Substitutions in an antibody Fv against a single-stranded DNA-binding protein

The target was the single-stranded DNA-binding protein of Fructobacillus fructosus.

Target sequence, possibly one domain of the protein: MINRVVLTGRLTKDVEVRYTQSGVAVGSFNLAVQRPFKDANGERESDFINAVIWRKAAENFANFTGKGALVAIEGRLQTRN

Starting Fv, with its heavy chain (HC) and light chain (LC) each numbered sequentially: VH: QVQLTESGPGLVAPSQSLSITCTVSGFSITGAKMHWVRQPPGKGLEWLVVIGNEANIHYNSALKSRLSISKDNSKSQVFLKMNSLQTDDTAMYYCARNAALDYWGQGTTLTVSS VL: DIELTQSPATLSVTPGDSVSLSCRASQSIKQQLHWYQQKSHESPRLLIKYAFVRESGIPSRFSGSGSGTDFTLSINSVETEDFGMYFCQQNYEYPATFGGGTKLEIK

Computed backbone of the complex, before any changes:
């Protein structure tokens, strides 16, 4: 089944990196994705999307990005608690 | 292979401005987190600023009004400017990289004295 | 700003002893705590990142533990090259902050 998400947005905070007990890097981040239309005040609202990136890419992403950085991501949609 | 080298004026009079440069080799600084950290003689480490890109700059809040940072990706250089120097700005100034500071330069000494 | 309190300020030990260095944060910083060694007349060197992950090239006698507010750097069987200053640092929120350091010195 097709499950693909492609987003462009700005990080709301630095990527939070942690390591699992098995030594796998995990990066958590939140992405502000601007909507295509302005509201009544002339401002564009944003959707705020939580995302996770794994392994070496997690630490690299954290090292090469930060709050306010414009990024493009490609992944899959997943629910979690 | 990764190398960071700081260079600066060494001695500066009070009220003058500091300009110091971190020259980098062994990796691309484009988008990389680059930091400045200082250490007064015989004292601990004080974080000053980080730059990732022009939109990702964070300053030490106590020093923000006196600091500016920029970088030239094509020259692999990071620049720190500090205005209104005082004698308590005398310190070793280090550049370092990444979220956890995994590489540090040798440092450049700044003495602020009349 | 997040305050990091290192204790003790000084540890005097004989090579071969095992030691633990403490770093306590004024609020939870999760795992966002890093340990650095600074020998006399040298730049700091990253030892442990993200509370417990040993940086490449760091001897296995160095280990880190803790999360939240209480963190420990352990050195099992101190060697003569280990004497110097040890700093903890957080990057959970800006401004990034360092602890005041622990001096490890020969007894």
């Amino acid at each position: 089944m097709i499950n693909r998400v492609v987003l462009t947005g700005r990080l709301t905070k630095d990527v939070e990196v942690r390591y699992t007990q098995s030594g796998v890097a995990v990066g958590s981040f939140n992405l502000a994705v601007q909507r295509p239309f302005k509201d009544a005040n002339g401002e564009r609202e944003s959707d705020f999307i939580n995302a996770v990136i794994w392994r070496k890419a997690a630490e690299n992403f954290a090292n090469f990005t930060g709050k306010g950085a414009l990024v493009a991501i490609e992944g899959r949609l997943q629910t979690r608690n | 292979q990764v190398q960071l080298t700081e260079s600066g004026p060494g001695l500066v009079a009070p009220s003058q401005s500091l300009s110091i440069t971190c020259t980098v080799s062994g990796f691309s600084i484009t988008g990389a987190k680059m930091h400045w950290v200082r250490q007064p003689p015989g004292k601990g480490l004080e974080w000053l600023v980080v730059i990732g890109n022009e939109a990702n700059i964070h300053y030490n809040s106590a020093l923000k009004s006196r600091l500016s940072i920029s970088k030239d990706n094509s020259k692999s250089q990071v620049f720190l400017k500090m205005n209104s120097l005082q004698t308590d700005d005398t310190a070793m100034y280090y550049c370092a990289r990444n979220a956890a500071l995994d590489y540090w330069g040798q440092g450049t000494t700044l003495t602020v004295s009349s | 700003d997040i305050e990091l309190t290192q204790s003790p300020a000084t540890l005097s030990v004989t090579p071969g002893d095992s030691v633990s260095l403490s770093c306590r944060a004024s609020q939870s910083i999760k795992q966002q705590l890093h340990w650095y060694q600074q020998k006399s007349h040298e730049s700091p060197r990253l030892l442990i990142k993200y509370a417990f992950v040993r940086e490449s090239g760091i001897p296995s006698r160095f280990s880190g533990s803790g999360s939240g507010t209480d963190f420990t750097l352990s050195i099992n069987s101190v060697e003569t090259e280990d004497f110097g200053m040890y700093f903890c640092q957080q990057n959970y929120e800006y401004p990034a902050t360092f602890g005041g350091g622990t001096k490890l010195e020969i007894k």

Every structure and binding effect described here was computed, not measured.

The first mutant carried LC Q31K, in CDR-L1. The original glutamine rested against target Arg18 and hydrogen-bonded to the backbone of target Tyr19. The predicted verdict was strongly unfavorable, so the starting design remained the template, the best design so far. The lysine found no stable contact, perhaps because its positive charge was unwelcome beside the arginine.

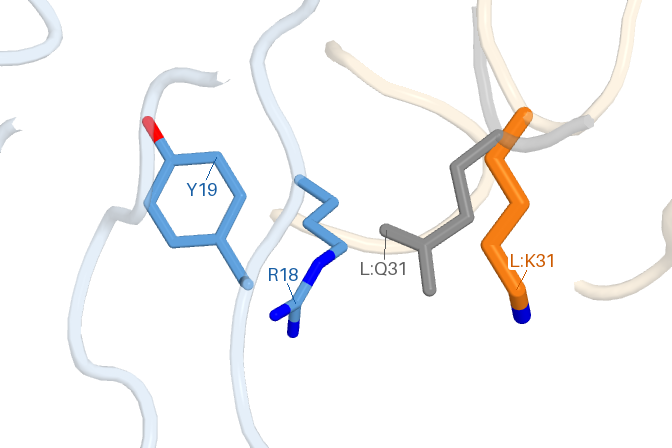
LC Q31K beside target Arg18 and Tyr19, with the old side chain gray, the new one orange and target residues blue. Throughout, dashed lines are the polar contacts of just the one model drawn; only those that persist from model to model count as bonds in the text.

The next mutant combined HC N56G + LC Y50F. HC Asn56, in CDR-H2, touched target Gly66, while LC Tyr50, in CDR-L2, lay against target Val17 and Tyr19. The pair reduced predicted binding. Phenylalanine kept the ring's contacts, but glycine let go of the target. HC Lys33 and LC Gln31 each lost a hydrogen bond to the target backbone, and HC Ala32 left target Phe64. Either substitution could have been responsible.

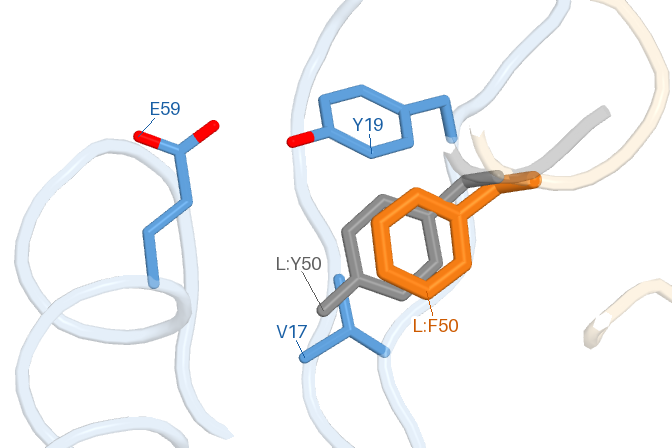
LC Y50F with target Val17, Tyr19 and Glu59.

HC N98S + LC Q32I changed a CDR-H3 asparagine that leaned on target Asn63 and a CDR-L1 glutamine that hydrogen-bonded to the backbone of target Val17. This was predicted to be a looser binder than the template. Serine only grazed Asn63, isoleucine made no lasting contact, and LC Tyr94 lost its packing against target Asp14. Shorter reach and a missing polar group were both plausible causes.

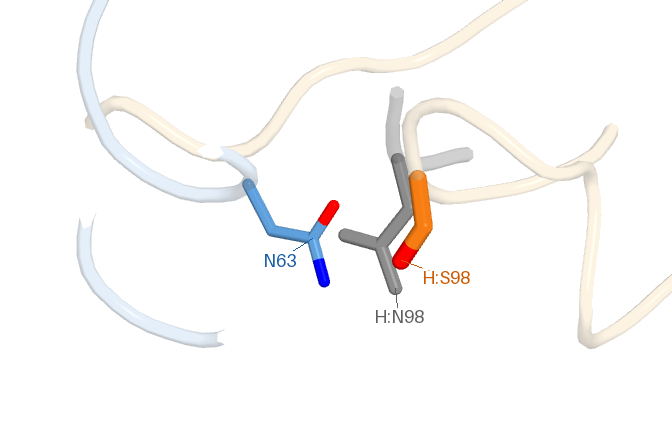
HC N98S with target Asn63.

HC T30Q replaced a CDR-H1 threonine that had no regular contact with the target. The computed outcome was flat. Although longer, glutamine found no partner either, and LC Tyr94 again lost its packing against target Asp14, here without evident cost.

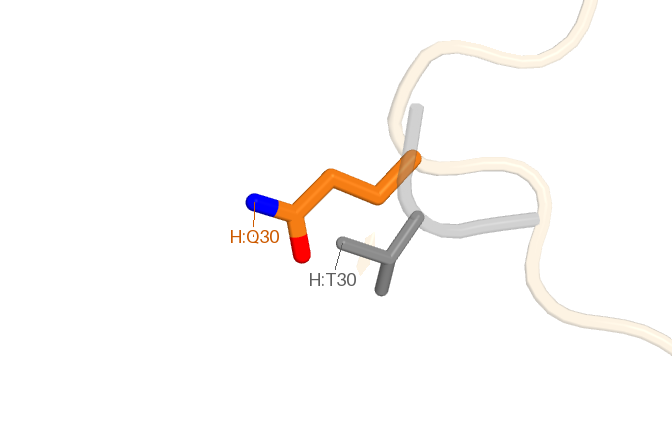
HC T30Q, with no target residue near enough to draw.

HC T30S removed a methyl group from the same unengaged threonine. The mutant was expected to match the template in affinity. Serine also stayed clear of the target, suggesting that this position contributed little to recognition.

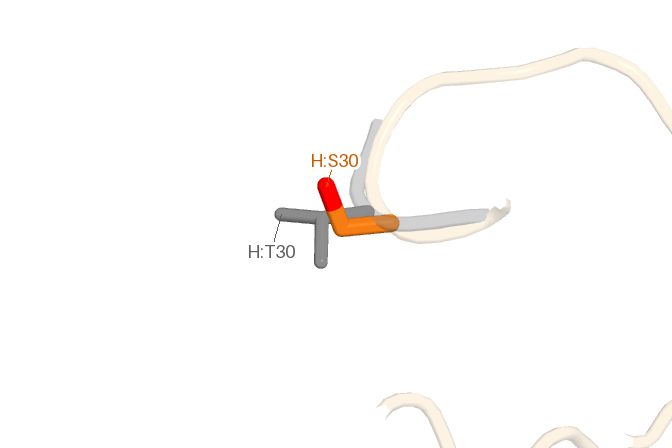
HC T30S, with no target residue within drawing range.

LC R54L exchanged a CDR-L2 arginine, also without a stable target contact, for leucine. Modelled binding appeared unaffected. Leucine made no contact either, so the lost charge was probably too far from the interface to matter.

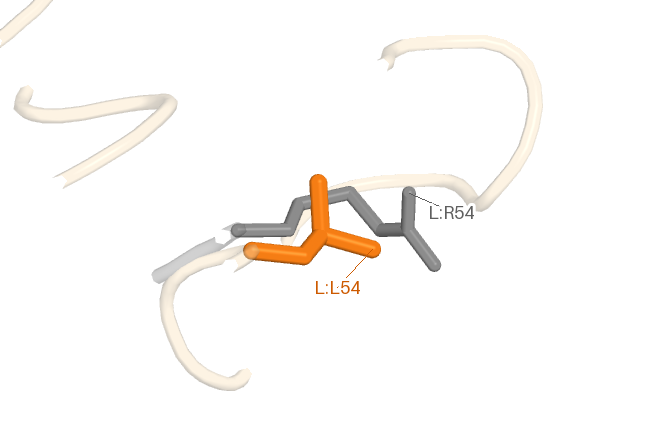
LC R54L, with no target residue close enough to show.

HC A32G removed the CDR-H1 methyl group that sat against target Phe64. The predicted verdict was neutral. Glycine merely brushed target Asn63 and Phe64, which suggested that alanine's small hydrophobic contact had been worth little.

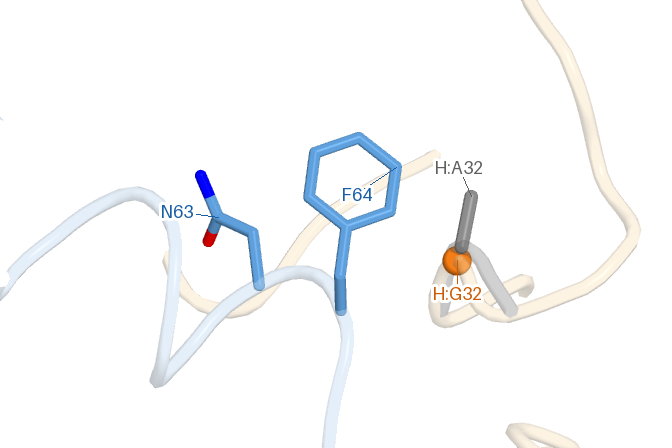
HC A32G with target Asn63 and Phe64.

LC Y50L put a branched aliphatic side chain in place of the ring lying against target Val17 and Tyr19. It sharply reduced predicted binding, and the Fv could no longer be placed reliably on the target. That left no contacts to interpret, but since phenylalanine had preserved the local packing, a flat aromatic face probably mattered here.

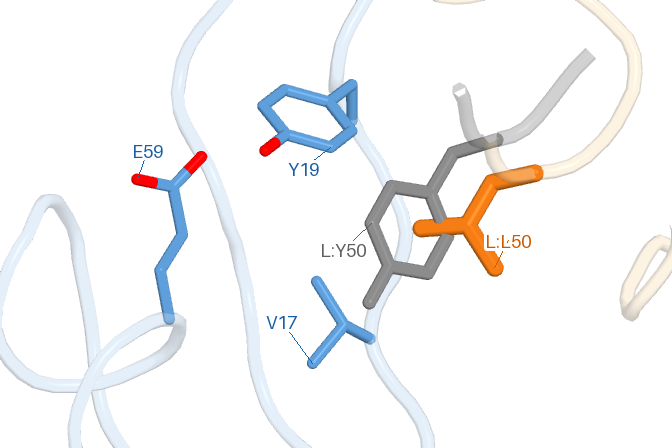
LC Y50L with target Val17, Tyr19 and Glu59.

LC Y94K, in CDR-L3, replaced a tyrosine that touched and hydrogen-bonded to target Asp14. The prediction was a tighter binder, and this mutant became the template. Lysine formed a salt bridge with Asp14, and other contacts shifted. HC Asn56 moved from target Gly66 to Ala69, HC His58 gained a hydrogen bond to the backbone of target Lys67, and HC Ala99 met target Ala62, while HC Ala32 slipped from target Phe64. The benefit may have come from the charge pair, the adjusted fit or both.

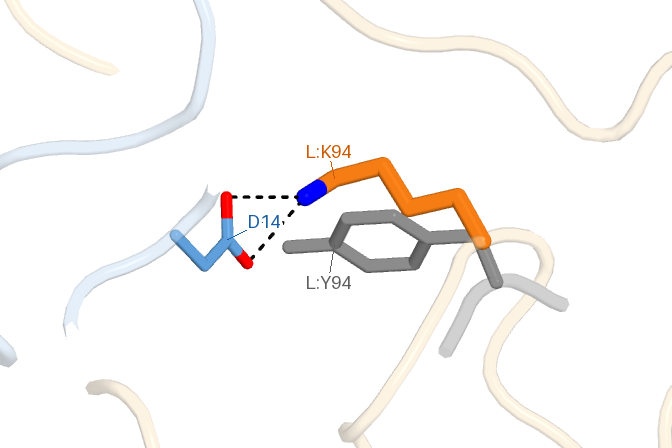
LC Y94K with target Asp14.

On this new template, HC A99Q enlarged a CDR-H3 alanine that touched target Ala62 and hydrogen-bonded through its own backbone to target Asn63. The computed outcome was negative. Glutamine kept both interactions, but HC Asn56 lost target Ala69 and HC His58 lost target Lys67. Accommodating it may have eased CDR-H2 away from that target loop.

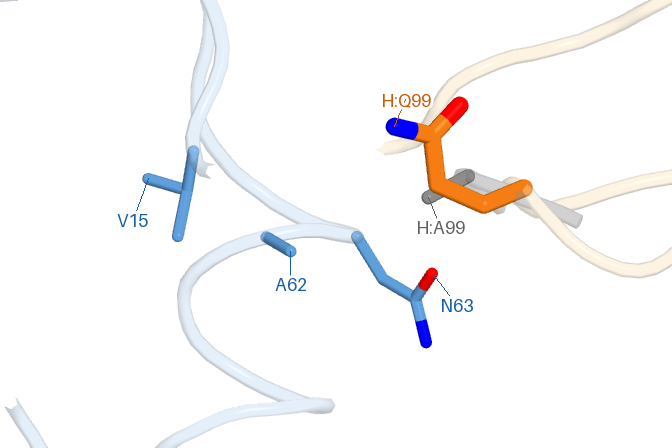
HC A99Q with target Val15, Ala62 and Asn63.

LC Q31I replaced a glutamine that, in this template, only skimmed target Arg18 and Tyr19. A large loss in affinity was predicted, with no dependable binding orientation. Such light contacts did not explain so large an effect. Given that lysine had also fared badly, a neutral polar side chain may have suited this spot.

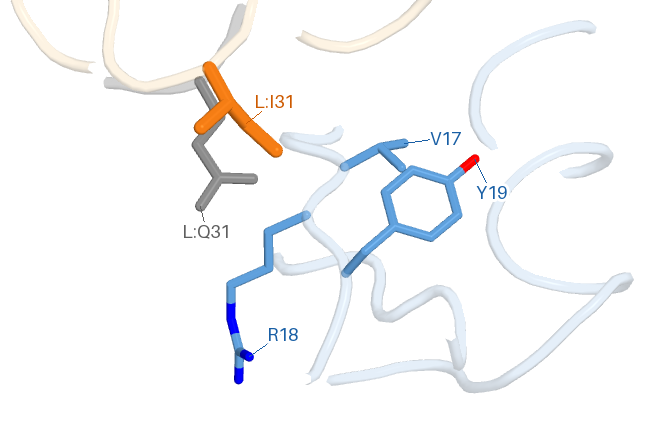
LC Q31I with target Val17, Arg18 and Tyr19.

HC A32V added bulk to an alanine that now made only glancing contact with target Asn63 and Phe64. Modelled binding appeared diminished. Valine reached Phe64, but HC Asn56 lost its contact with target Ala69. Branching so close to the backbone may have disturbed the surrounding fit.

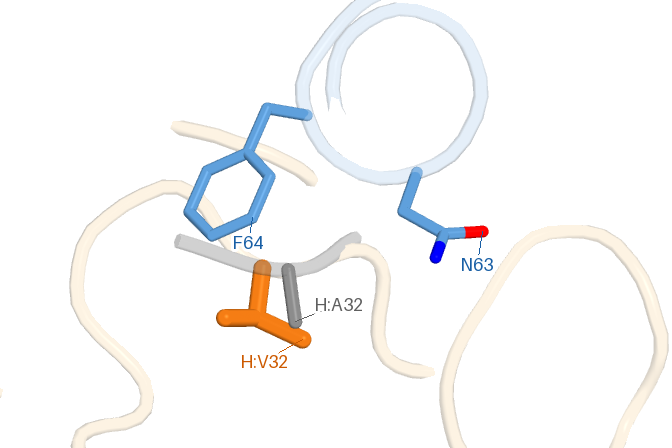
HC A32V with target Asn63 and Phe64.

HC A99I + LC K30R changed the alanine beside target Ala62 and Asn63, along with a CDR-L1 lysine that formed a salt bridge with target Glu16 but sat near the like-charged target Lys13. Predicted binding appeared unaffected, and the template stayed. Isoleucine kept the alanine's contacts, and arginine kept the bridge. HC Glu54 gained a salt bridge with target Arg10, while HC Ala32 and LC Lys49 settled against target Phe64 and Glu59, respectively. However, HC Lys33 lost its bridge to target Asp14 and its contacts with Asn63, so gains and losses may have cancelled.

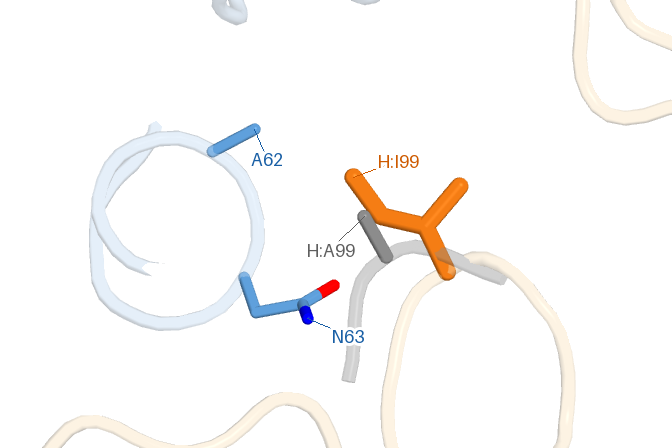
HC A99I with target Ala62 and Asn63.

HC A32R put a long, charged side chain in place of the alanine grazing target Asn63 and Phe64. The predicted verdict was favorable, and the substitution joined LC Y94K in the template. Arginine lay against Phe64 with no contacts lost elsewhere. Valine had reached the same ring, so contact alone was not the explanation. Arginine's flexibility probably let it get there without unsettling its neighbors.

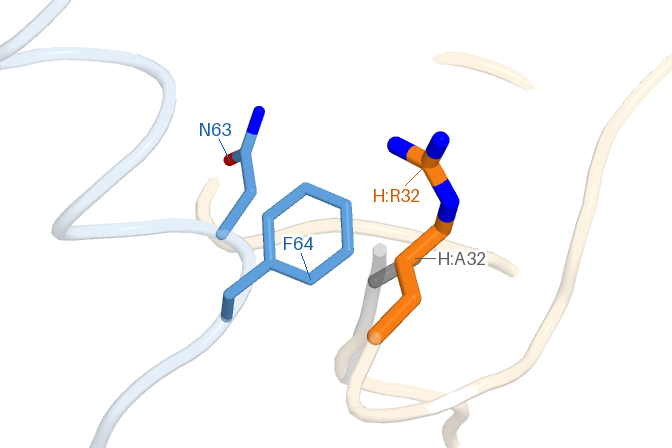
HC A32R with target Asn63 and Phe64.

HC G52N + LC K94Y gave a side chain to a CDR-H2 glycine with no stable target contact, and returned the lysine paired with target Asp14 to tyrosine. The computed outcome was positive, and both substitutions entered the template. HC Asn52 hydrogen-bonded to the backbone of target Phe64 and rested against target Thr65. LC Tyr94 resumed its hydrogen bond and packing with Asp14, and LC Tyr92 gained a hydrogen bond to target Lys13. Because lysine had earlier outperformed tyrosine, the new asparagine was a tempting explanation, but neither substitution was tested alone on this template.

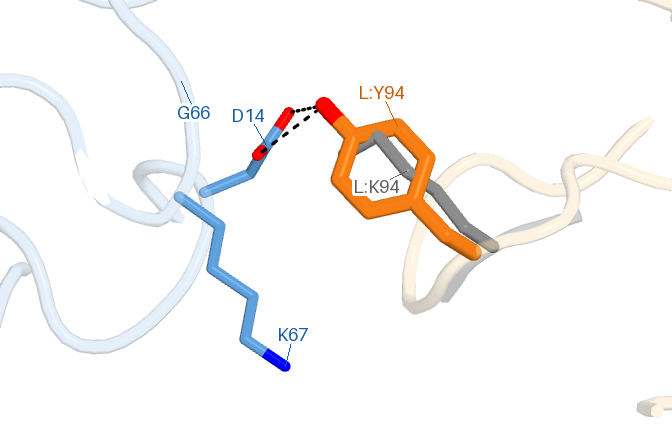
LC K94Y with target Asp14, Gly66 and Lys67.

LC Y92F removed the hydroxyl from the CDR-L3 tyrosine that bonded to target Lys13 and lay against target Glu16. Expected affinity was on par with the template, which was kept. Phenylalanine only brushed both residues, suggesting that these contacts were dispensable.

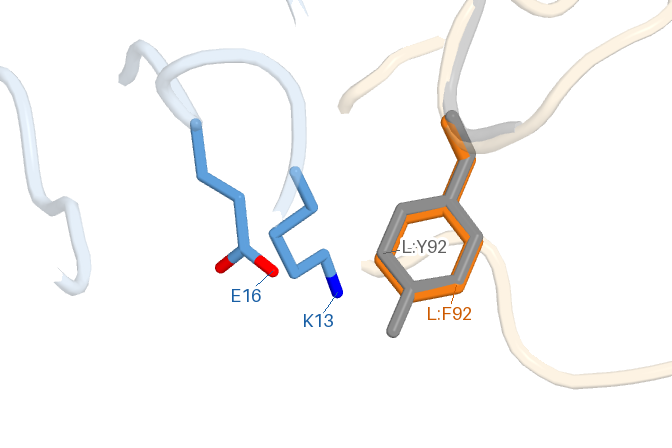
LC Y92F with target Lys13 and Glu16.

HC N56V replaced an asparagine that now hydrogen-bonded to the backbone of target Gly66 and Lys67 and touched target Ala69. Modelled binding appeared unchanged, and the substitution was not carried forward. Valine nestled against Gly66 and Ala69, HC Asn52 gained a bond to the backbone of target Thr65, and LC Tyr92 lost its bond to target Lys13. The new contacts may have made up for the lost ones.

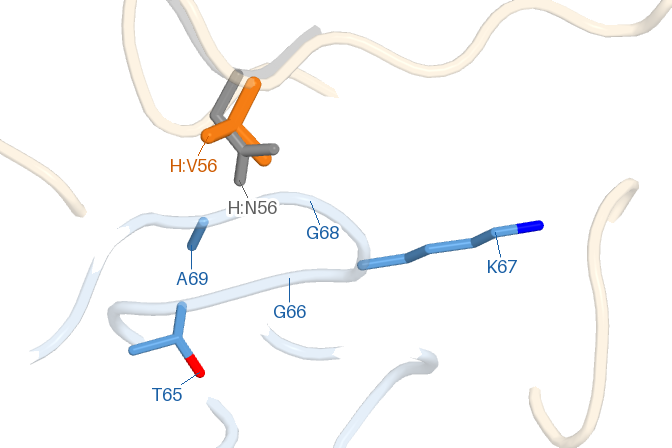
HC N56V with target Thr65, Gly66, Lys67, Gly68 and Ala69.

The best design overall carried HC A32R + HC G52N, with the LC back at its starting sequence. It was predicted to bind far better than the start, with a confidently modelled interface.

Final sequence: VH: QVQLTESGPGLVAPSQSLSITCTVSGFSITGRKMHWVRQPPGKGLEWLVVINNEANIHYNSALKSRLSISKDNSKSQVFLKMNSLQTDDTAMYYCARNAALDYWGQGTTLTVSS VL: DIELTQSPATLSVTPGDSVSLSCRASQSIKQQLHWYQQKSHESPRLLIKYAFVRESGIPSRFSGSGSGTDFTLSINSVETEDFGMYFCQQNYEYPATFGGGTKLEIK

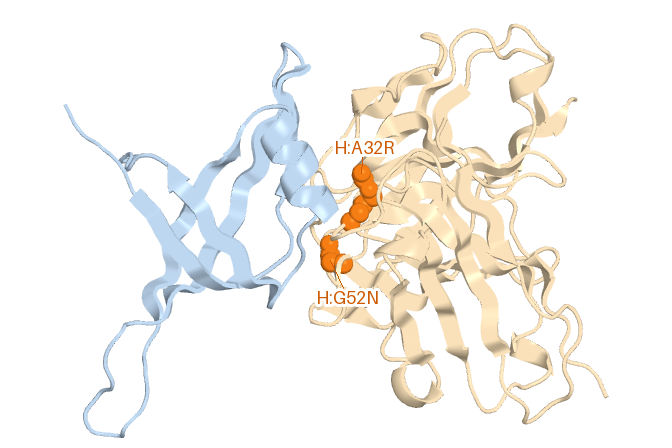
The final complex, with the target pale blue, the binder pale orange and side chains that differ from the start as orange spheres.

The predictions favored a binder whose HC held the target from Ala62 to Ala69, largely through hydrogen bonds to its backbone. Polar side chains at HC Lys33, Asn52, Asn56 and His58 supplied these, and Lys33 also paired with target Asp14. Beside target Phe64, HC position 32 did best with a long, flexible arginine. On the LC, the predictions favored an aromatic ring at position 50 against target Val17 and Tyr19, and glutamine at position 31. Lysine or arginine at LC position 30 could pair with target Glu16, and tyrosine or lysine at LC position 94 could engage target Asp14.

The clearest things to avoid were lysine or isoleucine at LC position 31 and leucine at LC position 50, followed by valine at HC position 32 and glutamine at HC position 99. HC Asn98 and LC Gln32 looked worth keeping, as did a side chain at HC position 56, although that evidence came from paired substitutions. HC position 30 and LC positions 54 and 92 tolerated the changes tried, with no predicted gain.